# Designing a minibinder against a Gemmobacter anti-sigma factor antagonist

The target was an anti-sigma factor antagonist from Gemmobacter.

Target sequence: MHFATHILNGITFVTPDAARLDASTAPALREMLVGCLDAGAQSVVLDLTGVTFLDSSALGALIAAAKRAGRNGPFAVCGVQPAVARLFALTHMDRVFTVHPSKAEALARSTA

Starting binder sequence: SELERKFREALKRYFDDPIARAAILQLLDIVKKFERGEITDEELKRQAKAIVDEIVDDREIKEKMYELVRELLGLVAEGKSERVIEMVEKAFEQ

All structures and binding effects described here were predicted by computation, and none was measured experimentally.

## Helix 2 and its surroundings

Round 1 made the binder substitutions R21K+L25Y+F92G. Arg21 had hydrogen-bonded to the backbone of target Leu90 and rested on Thr91 and His92. Leu25 had lain against target Ser56 and Leu90, and Phe92 against Leu90. The variant underperformed badly in silico and could not be placed reliably. All three substitutions disturbed partners of Leu90, but none could be blamed individually.

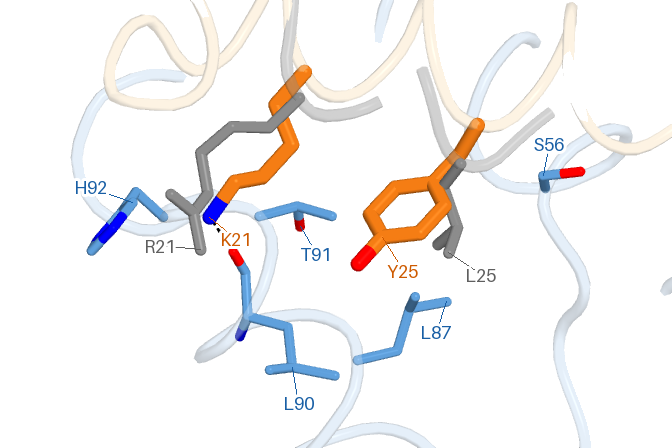
R21K and L25Y near target Ser56, Leu90, Thr91 and His92, with old side chains gray, new ones orange and target residues blue. The close-ups each come from a single predicted structure, whose polar contacts are dashed; the discussion ignores those that don't recur across predictions.

Round 2 tested D57N in the loop after helix 3, where binder Asp57 formed a salt bridge with target Lys67. Predicted binding was much weaker, with no dependable pose. Asparagine is similar in size but neutral, so the charge probably mattered.

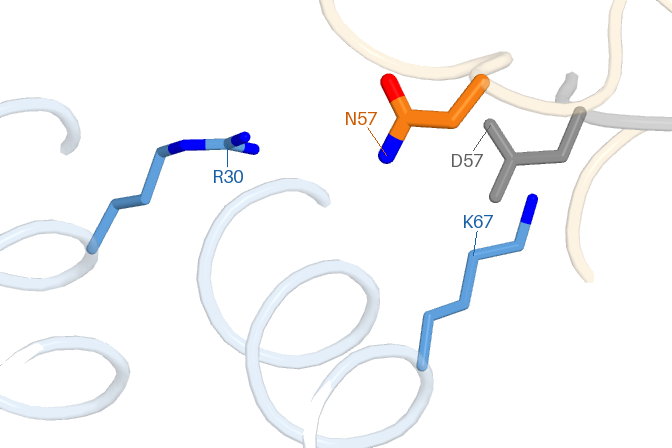
D57N with target Arg30 and Lys67.

In round 3, A22K replaced a helix 2 alanine that grazed target Leu59, Ile63 and Thr91. The variant came out far behind in the prediction, its binding mode uncertain. A long, charged side chain probably could not fit this largely nonpolar space. The starting design remained the current lead.

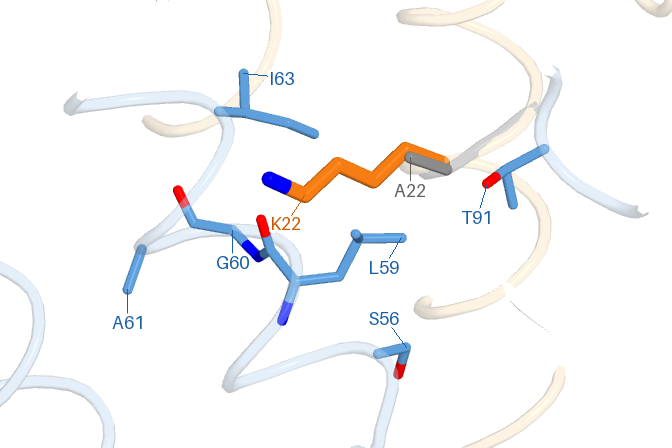
A22K laid onto the earlier design's pose, near target Leu59, Ile63 and Thr91.

## The end of helix 3 and the start of helix 2

Round 4 introduced I55W at the end of helix 3, where binder Ile55 hydrogen-bonded through its backbone to target Lys67. Predicted affinity increased, and the variant became the current lead. Trp55 kept that bond and also covered target Ser56, Gly60 and Ile63. Glycine leaves an open patch on a helix, which the broad indole ring likely filled. Nearby, binder Gln26 shifted its hydrogen bonds to engage both target Ser56 and Ser57.

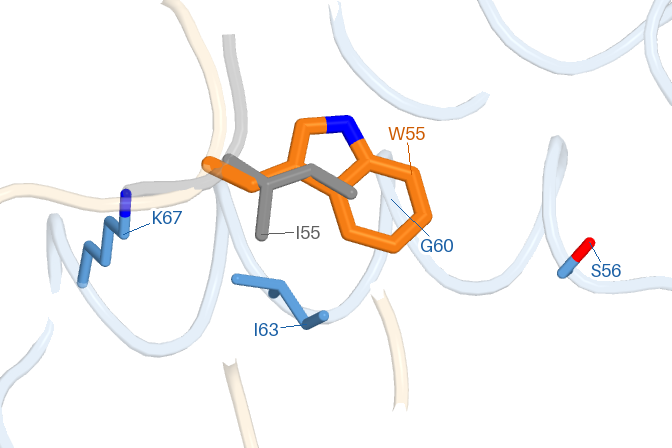
I55W with target Ser56, Gly60, Ile63 and Lys67.

Round 5 tried R21Q alone, changing the arginine that bonded to the backbone of target Leu90 and leaned on His92. This variant fell far behind in the prediction and had no reliable pose. Glutamine may lack the reach and charge that suit arginine to a backbone carbonyl near the end of a helix.

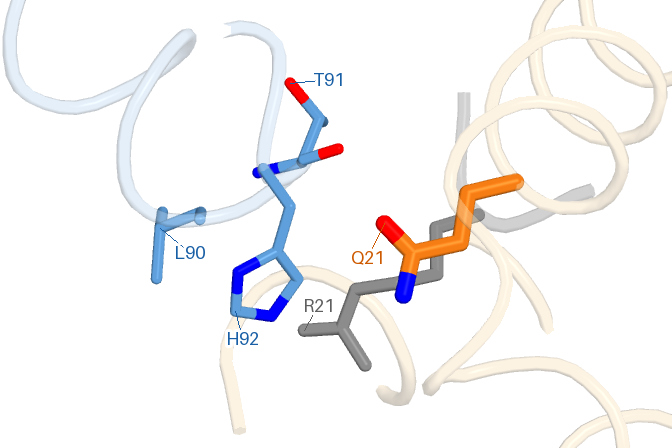
R21Q with target Leu90, Thr91 and His92.

Round 6 combined P18L+R21S+F92M. Binder Pro18 had nestled against target His92, Arg95 and Val96, while Arg21 and Phe92 both met Leu90. Predicted binding was far weaker, and the complex was poorly defined. Losing the arginine again was a plausible cause, though the effects could not be separated.

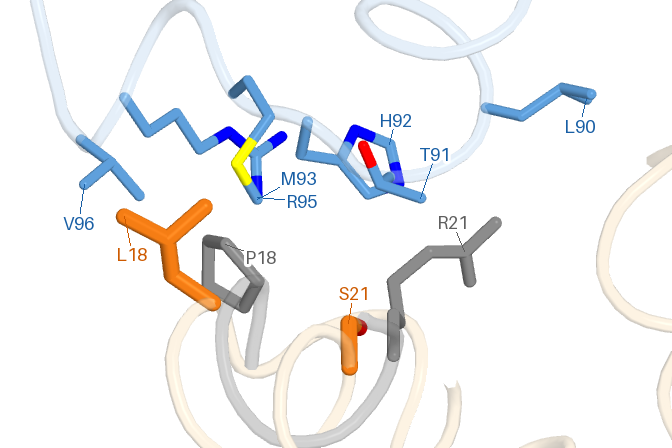
P18L and R21S with target Leu90, His92, Arg95 and Val96.

In round 7, I19R replaced the binder isoleucine lying on target Ile63 and Val96. Predicted affinity decreased sharply, and no trustworthy pose emerged. Arginine would bring a charge onto a hydrophobic patch, close to the positive target Lys67, which likely made it a poor match.

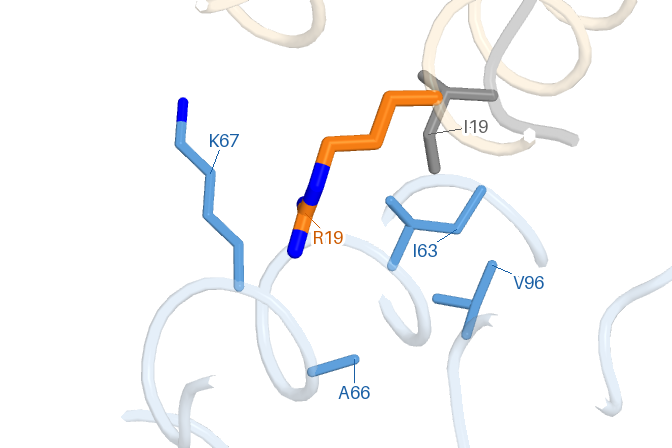
I19R with target Ile63, Lys67 and Val96.

Round 8 took P18L by itself, at the proline touching target His92, Arg95 and Val96. It underperformed heavily in silico, again without a settled pose, so this substitution alone could have accounted for round 6. Proline is compact and favors the first turn of a helix, and leucine may have upset either the fit or the backbone shape.

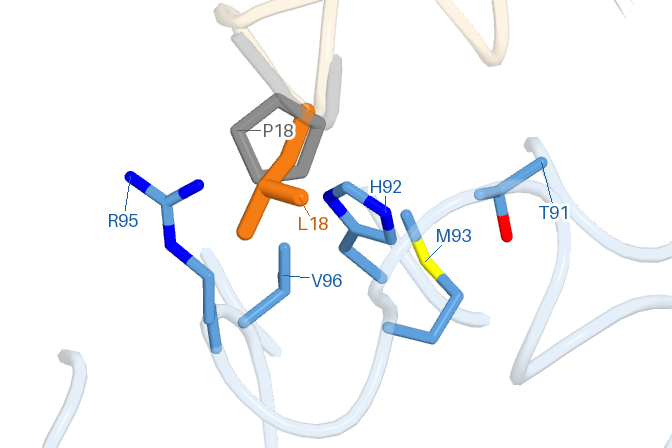
P18L laid onto the earlier design's pose, near target His92, Arg95 and Val96.

Round 9 brought together F15L+D57Y+F92W. Binder Phe15 had only brushed target His92, Asp57 had paired with Lys67, and Phe92 had rested on Leu90. The combination came out far behind in the prediction and could not be positioned with confidence. Removing the Asp57 charge echoed round 2, although the other substitutions may have contributed.

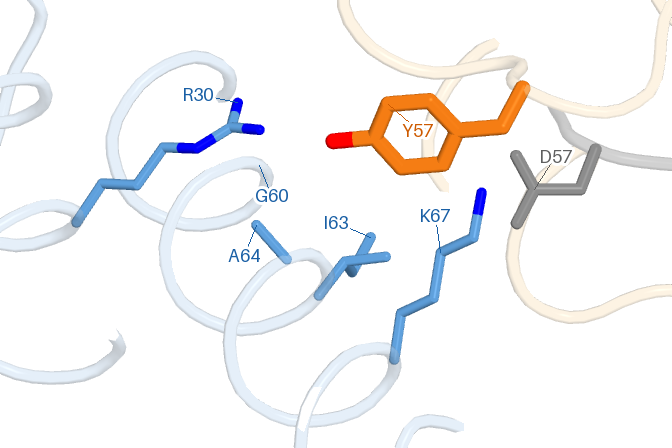
D57Y with target Arg30, Ile63 and Lys67.

## The face around target Ser56, Gly60 and Thr91

Round 10 tested A22V, where the current lead's alanine sat against target Thr91. Predicted binding was weaker. Val22 reached target Leu59 and Ile63 as well, but binder Leu25 lost its hold on Leu90, and Gln26 traded its hydrogen bonds for one to the Ser56 backbone. Together with A22K, this suggested that larger side chains here displace their neighbors.

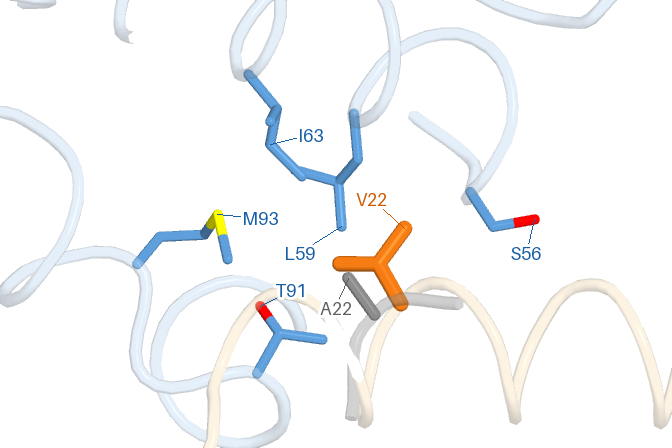
A22V with target Leu59, Ile63 and Thr91.

In round 11, Q26H replaced the helix 2 glutamine that touched and hydrogen-bonded to target Ser56 and Ser57. The variant outperformed the current lead by a wide margin in silico and took its place. His26 lay against both serines but bonded only to Ser56. A rigid, polar ring may fit these small residues better than a flexible amide, though the contacts alone did not explain so large a gain.

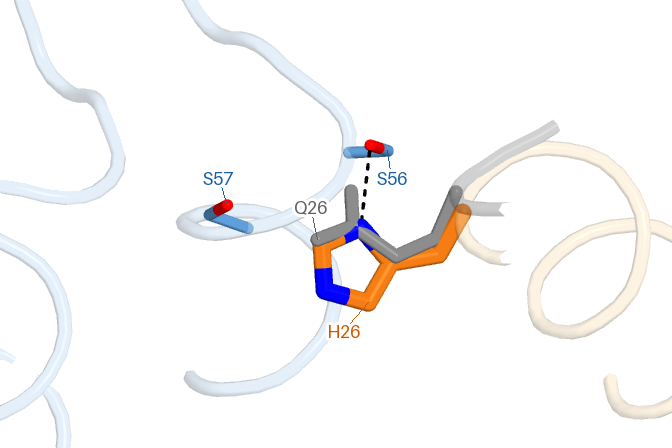
Q26H with target Ser56 and Ser57.

Round 12 made W55L, exchanging the binder tryptophan that covered target Gly60 and Ile63. Predicted affinity decreased. Leu55 touched the same residues and made a backbone bond to target Lys67, while binder His26 switched its bond from Ser56 to Ser57. Both leucine and the original isoleucine trailed tryptophan, suggesting that this patch favors a large, flat surface.

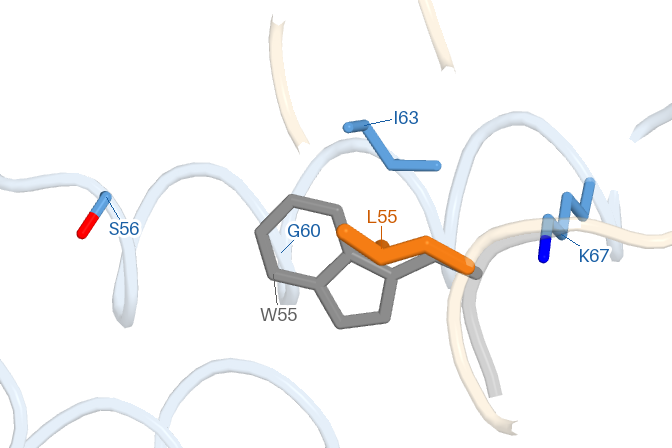
W55L with target Ser56, Gly60, Ile63 and Lys67.

## The patch near target Val96 and the margins of the interface

Round 13 returned with P18Y to the proline resting on target His92, Arg95 and Val96. The result was much weaker predicted binding. Tyr18 kept His92 and Arg95 and hydrogen-bonded to the latter, but it lost Val96, and the backbone bond from binder Asp16 to Arg95 disappeared. As with leucine, a bulkier residue apparently could not reproduce the close fit of proline.

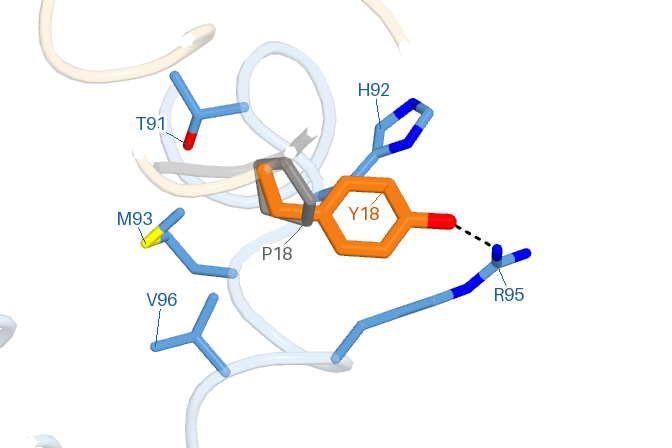
P18Y with target His92, Arg95 and Val96.

Round 14 applied K12L+A20V+I24A in helices 1 and 2, at binder positions with no lasting target contact. The variant came out ahead in the prediction and became the current lead. The new residues also stayed clear of the target, but binder Asp16 gained a salt bridge with target Arg95 and a backbone bond to His92. Some packing by binder Ala22, Leu25 and Asp57 was lost. Repacking within the binder may have repositioned the Asp16 loop, though no single substitution could be credited.

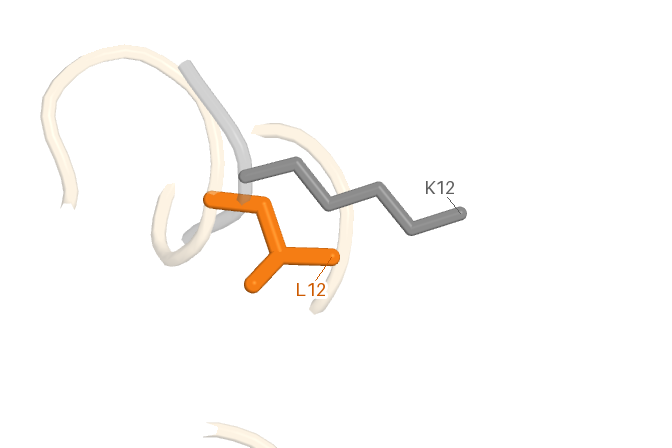
K12L, with no target residue close enough to be drawn.

Round 15 tested K33E+E54Q+F92N. Binder Lys33 had skimmed target Ala23, Glu54 had bonded through its backbone to Lys67, and Phe92 had lain on Leu90. Predicted affinity decreased steeply, leaving no credible pose. Putting a polar residue against Leu90 may have been costly, but the two charge changes confounded that reading.

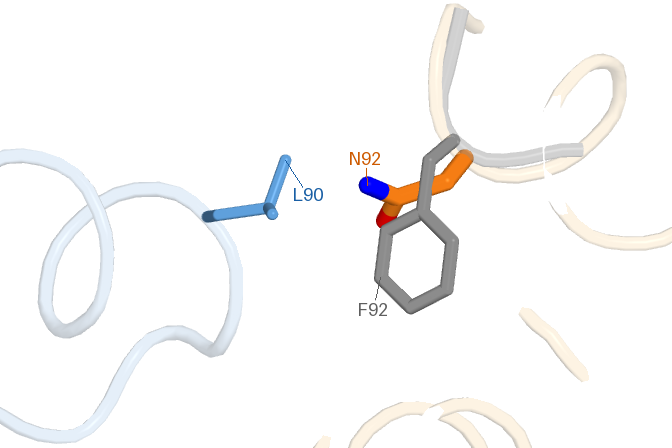
F92N laid onto the earlier design's pose, beside target Leu90.

In round 16, I19Y altered the binder isoleucine on target Ile63 and Val96. The variant underperformed in silico. Tyr19 kept both contacts and extended to target Lys67, so lost packing did not explain the result. Considered alongside I19R, it suggested a preference for a compact, wholly nonpolar side chain.

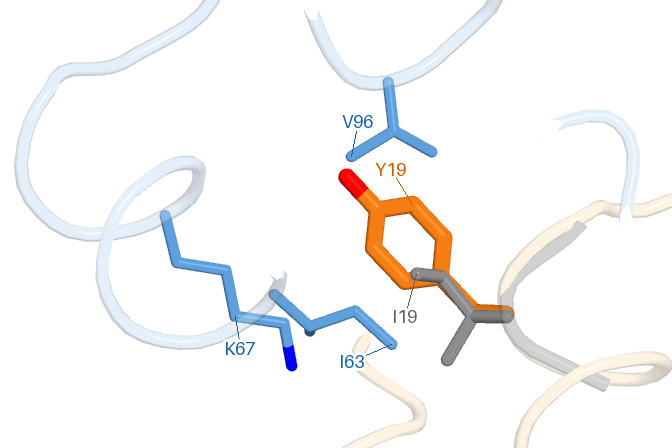
I19Y with target Ile63, Lys67 and Val96.

Round 17 made L25V+K49F+E82Q. Binder Leu25 by now only grazed target Ser56, Leu87 and Thr91, and the other two residues had no regular target contact. Predicted binding was essentially unchanged, and the current lead was retained. Val25 lightly touched the same residues and Leu90, while Phe49 and Gln82 stayed off the interface. So loose a contact probably tolerated a smaller hydrophobic residue.

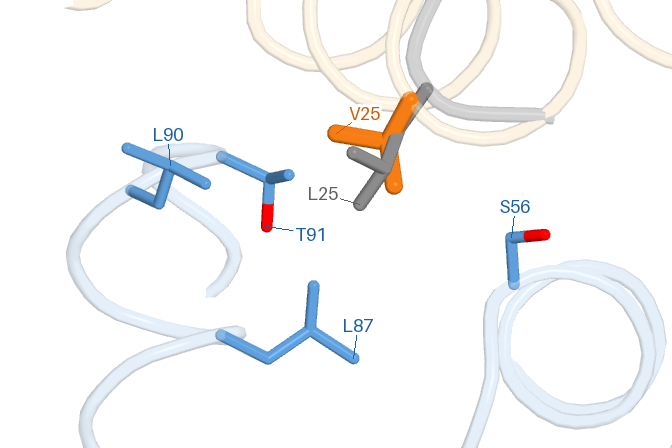
L25V with target Ser56, Leu87, Leu90 and Thr91.

Round 18 combined I19Y+L25V+L44M. Binder Ile19 sat on target Ile63 and Val96, Leu25 made its glancing contacts, and Leu44 had no steady target partner. This design came out behind in the prediction. Tyr19 again reached target Lys67, Val25 touched only lightly, and Met44 stayed out of contact. The tyrosine was the likeliest cause, given its effect alone in round 16.

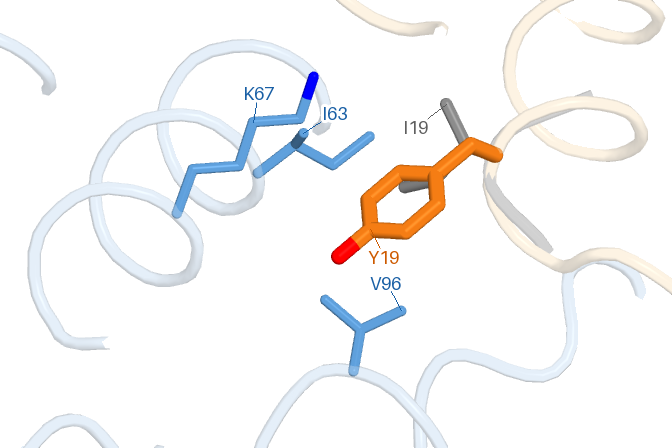
I19Y with target Ile63, Lys67 and Val96.

Round 19 tried R59P in helix 4, where binder Arg59 made no sustained contact with the target. Predicted affinity stayed about level, and the substitution was not carried forward. Pro59 made no such contact either, and its place at the start of a helix probably made proline tolerable.

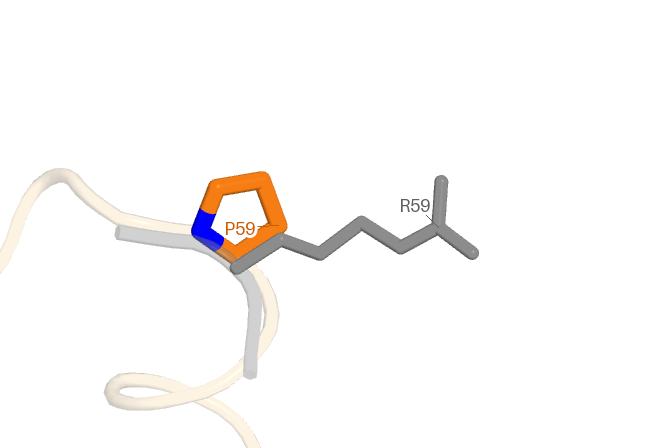
R59P, with no target residue near enough to be drawn.

## What the target wants from a binder

The best design was the one from round 14, carrying K12L+A20V+I24A+Q26H+I55W. It far outperformed the starting design in silico, and its interface was predicted with confidence.

Final binder sequence: SELERKFREALLRYFDDPIVRAAALHLLDIVKKFERGEITDEELKRQAKAIVDEWVDDREIKEKMYELVRELLGLVAEGKSERVIEMVEKAFEQ

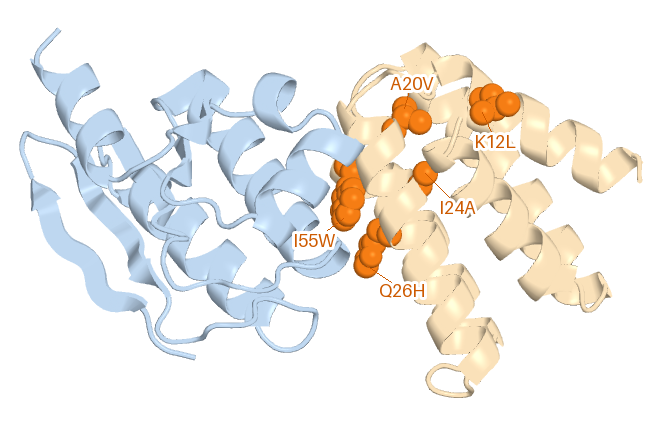
The final complex, with the target pale blue, the binder pale orange and side chains that differ from the start as orange spheres.

The predictions favored a broad aromatic ring at binder position 55, over target Gly60 and Ile63, and histidine at position 26, against target Ser56 and Ser57. Along helix 2 they favored a close fit: proline at 18 against target His92, Arg95 and Val96, isoleucine at 19 on Ile63 and Val96, and a small alanine at 22.

Charged binder residues bordered this surface. The predictions favored keeping Arg21 at the backbone of target Leu90 and Asp57 opposite Lys67, and the best design also paired Asp16 with target Arg95. Binder Phe92 remained on target Leu90, but it was never varied alone, so its importance was less certain.

The changes to avoid, by these predictions, were extra bulk at binder positions 18, 19 and 22, positive charge at 19 or 22, a smaller aliphatic residue at 55, and neutral replacements for Arg21 or Asp57. Additional contacts did not by themselves improve predicted binding, whereas a set of substitutions outside the interface did.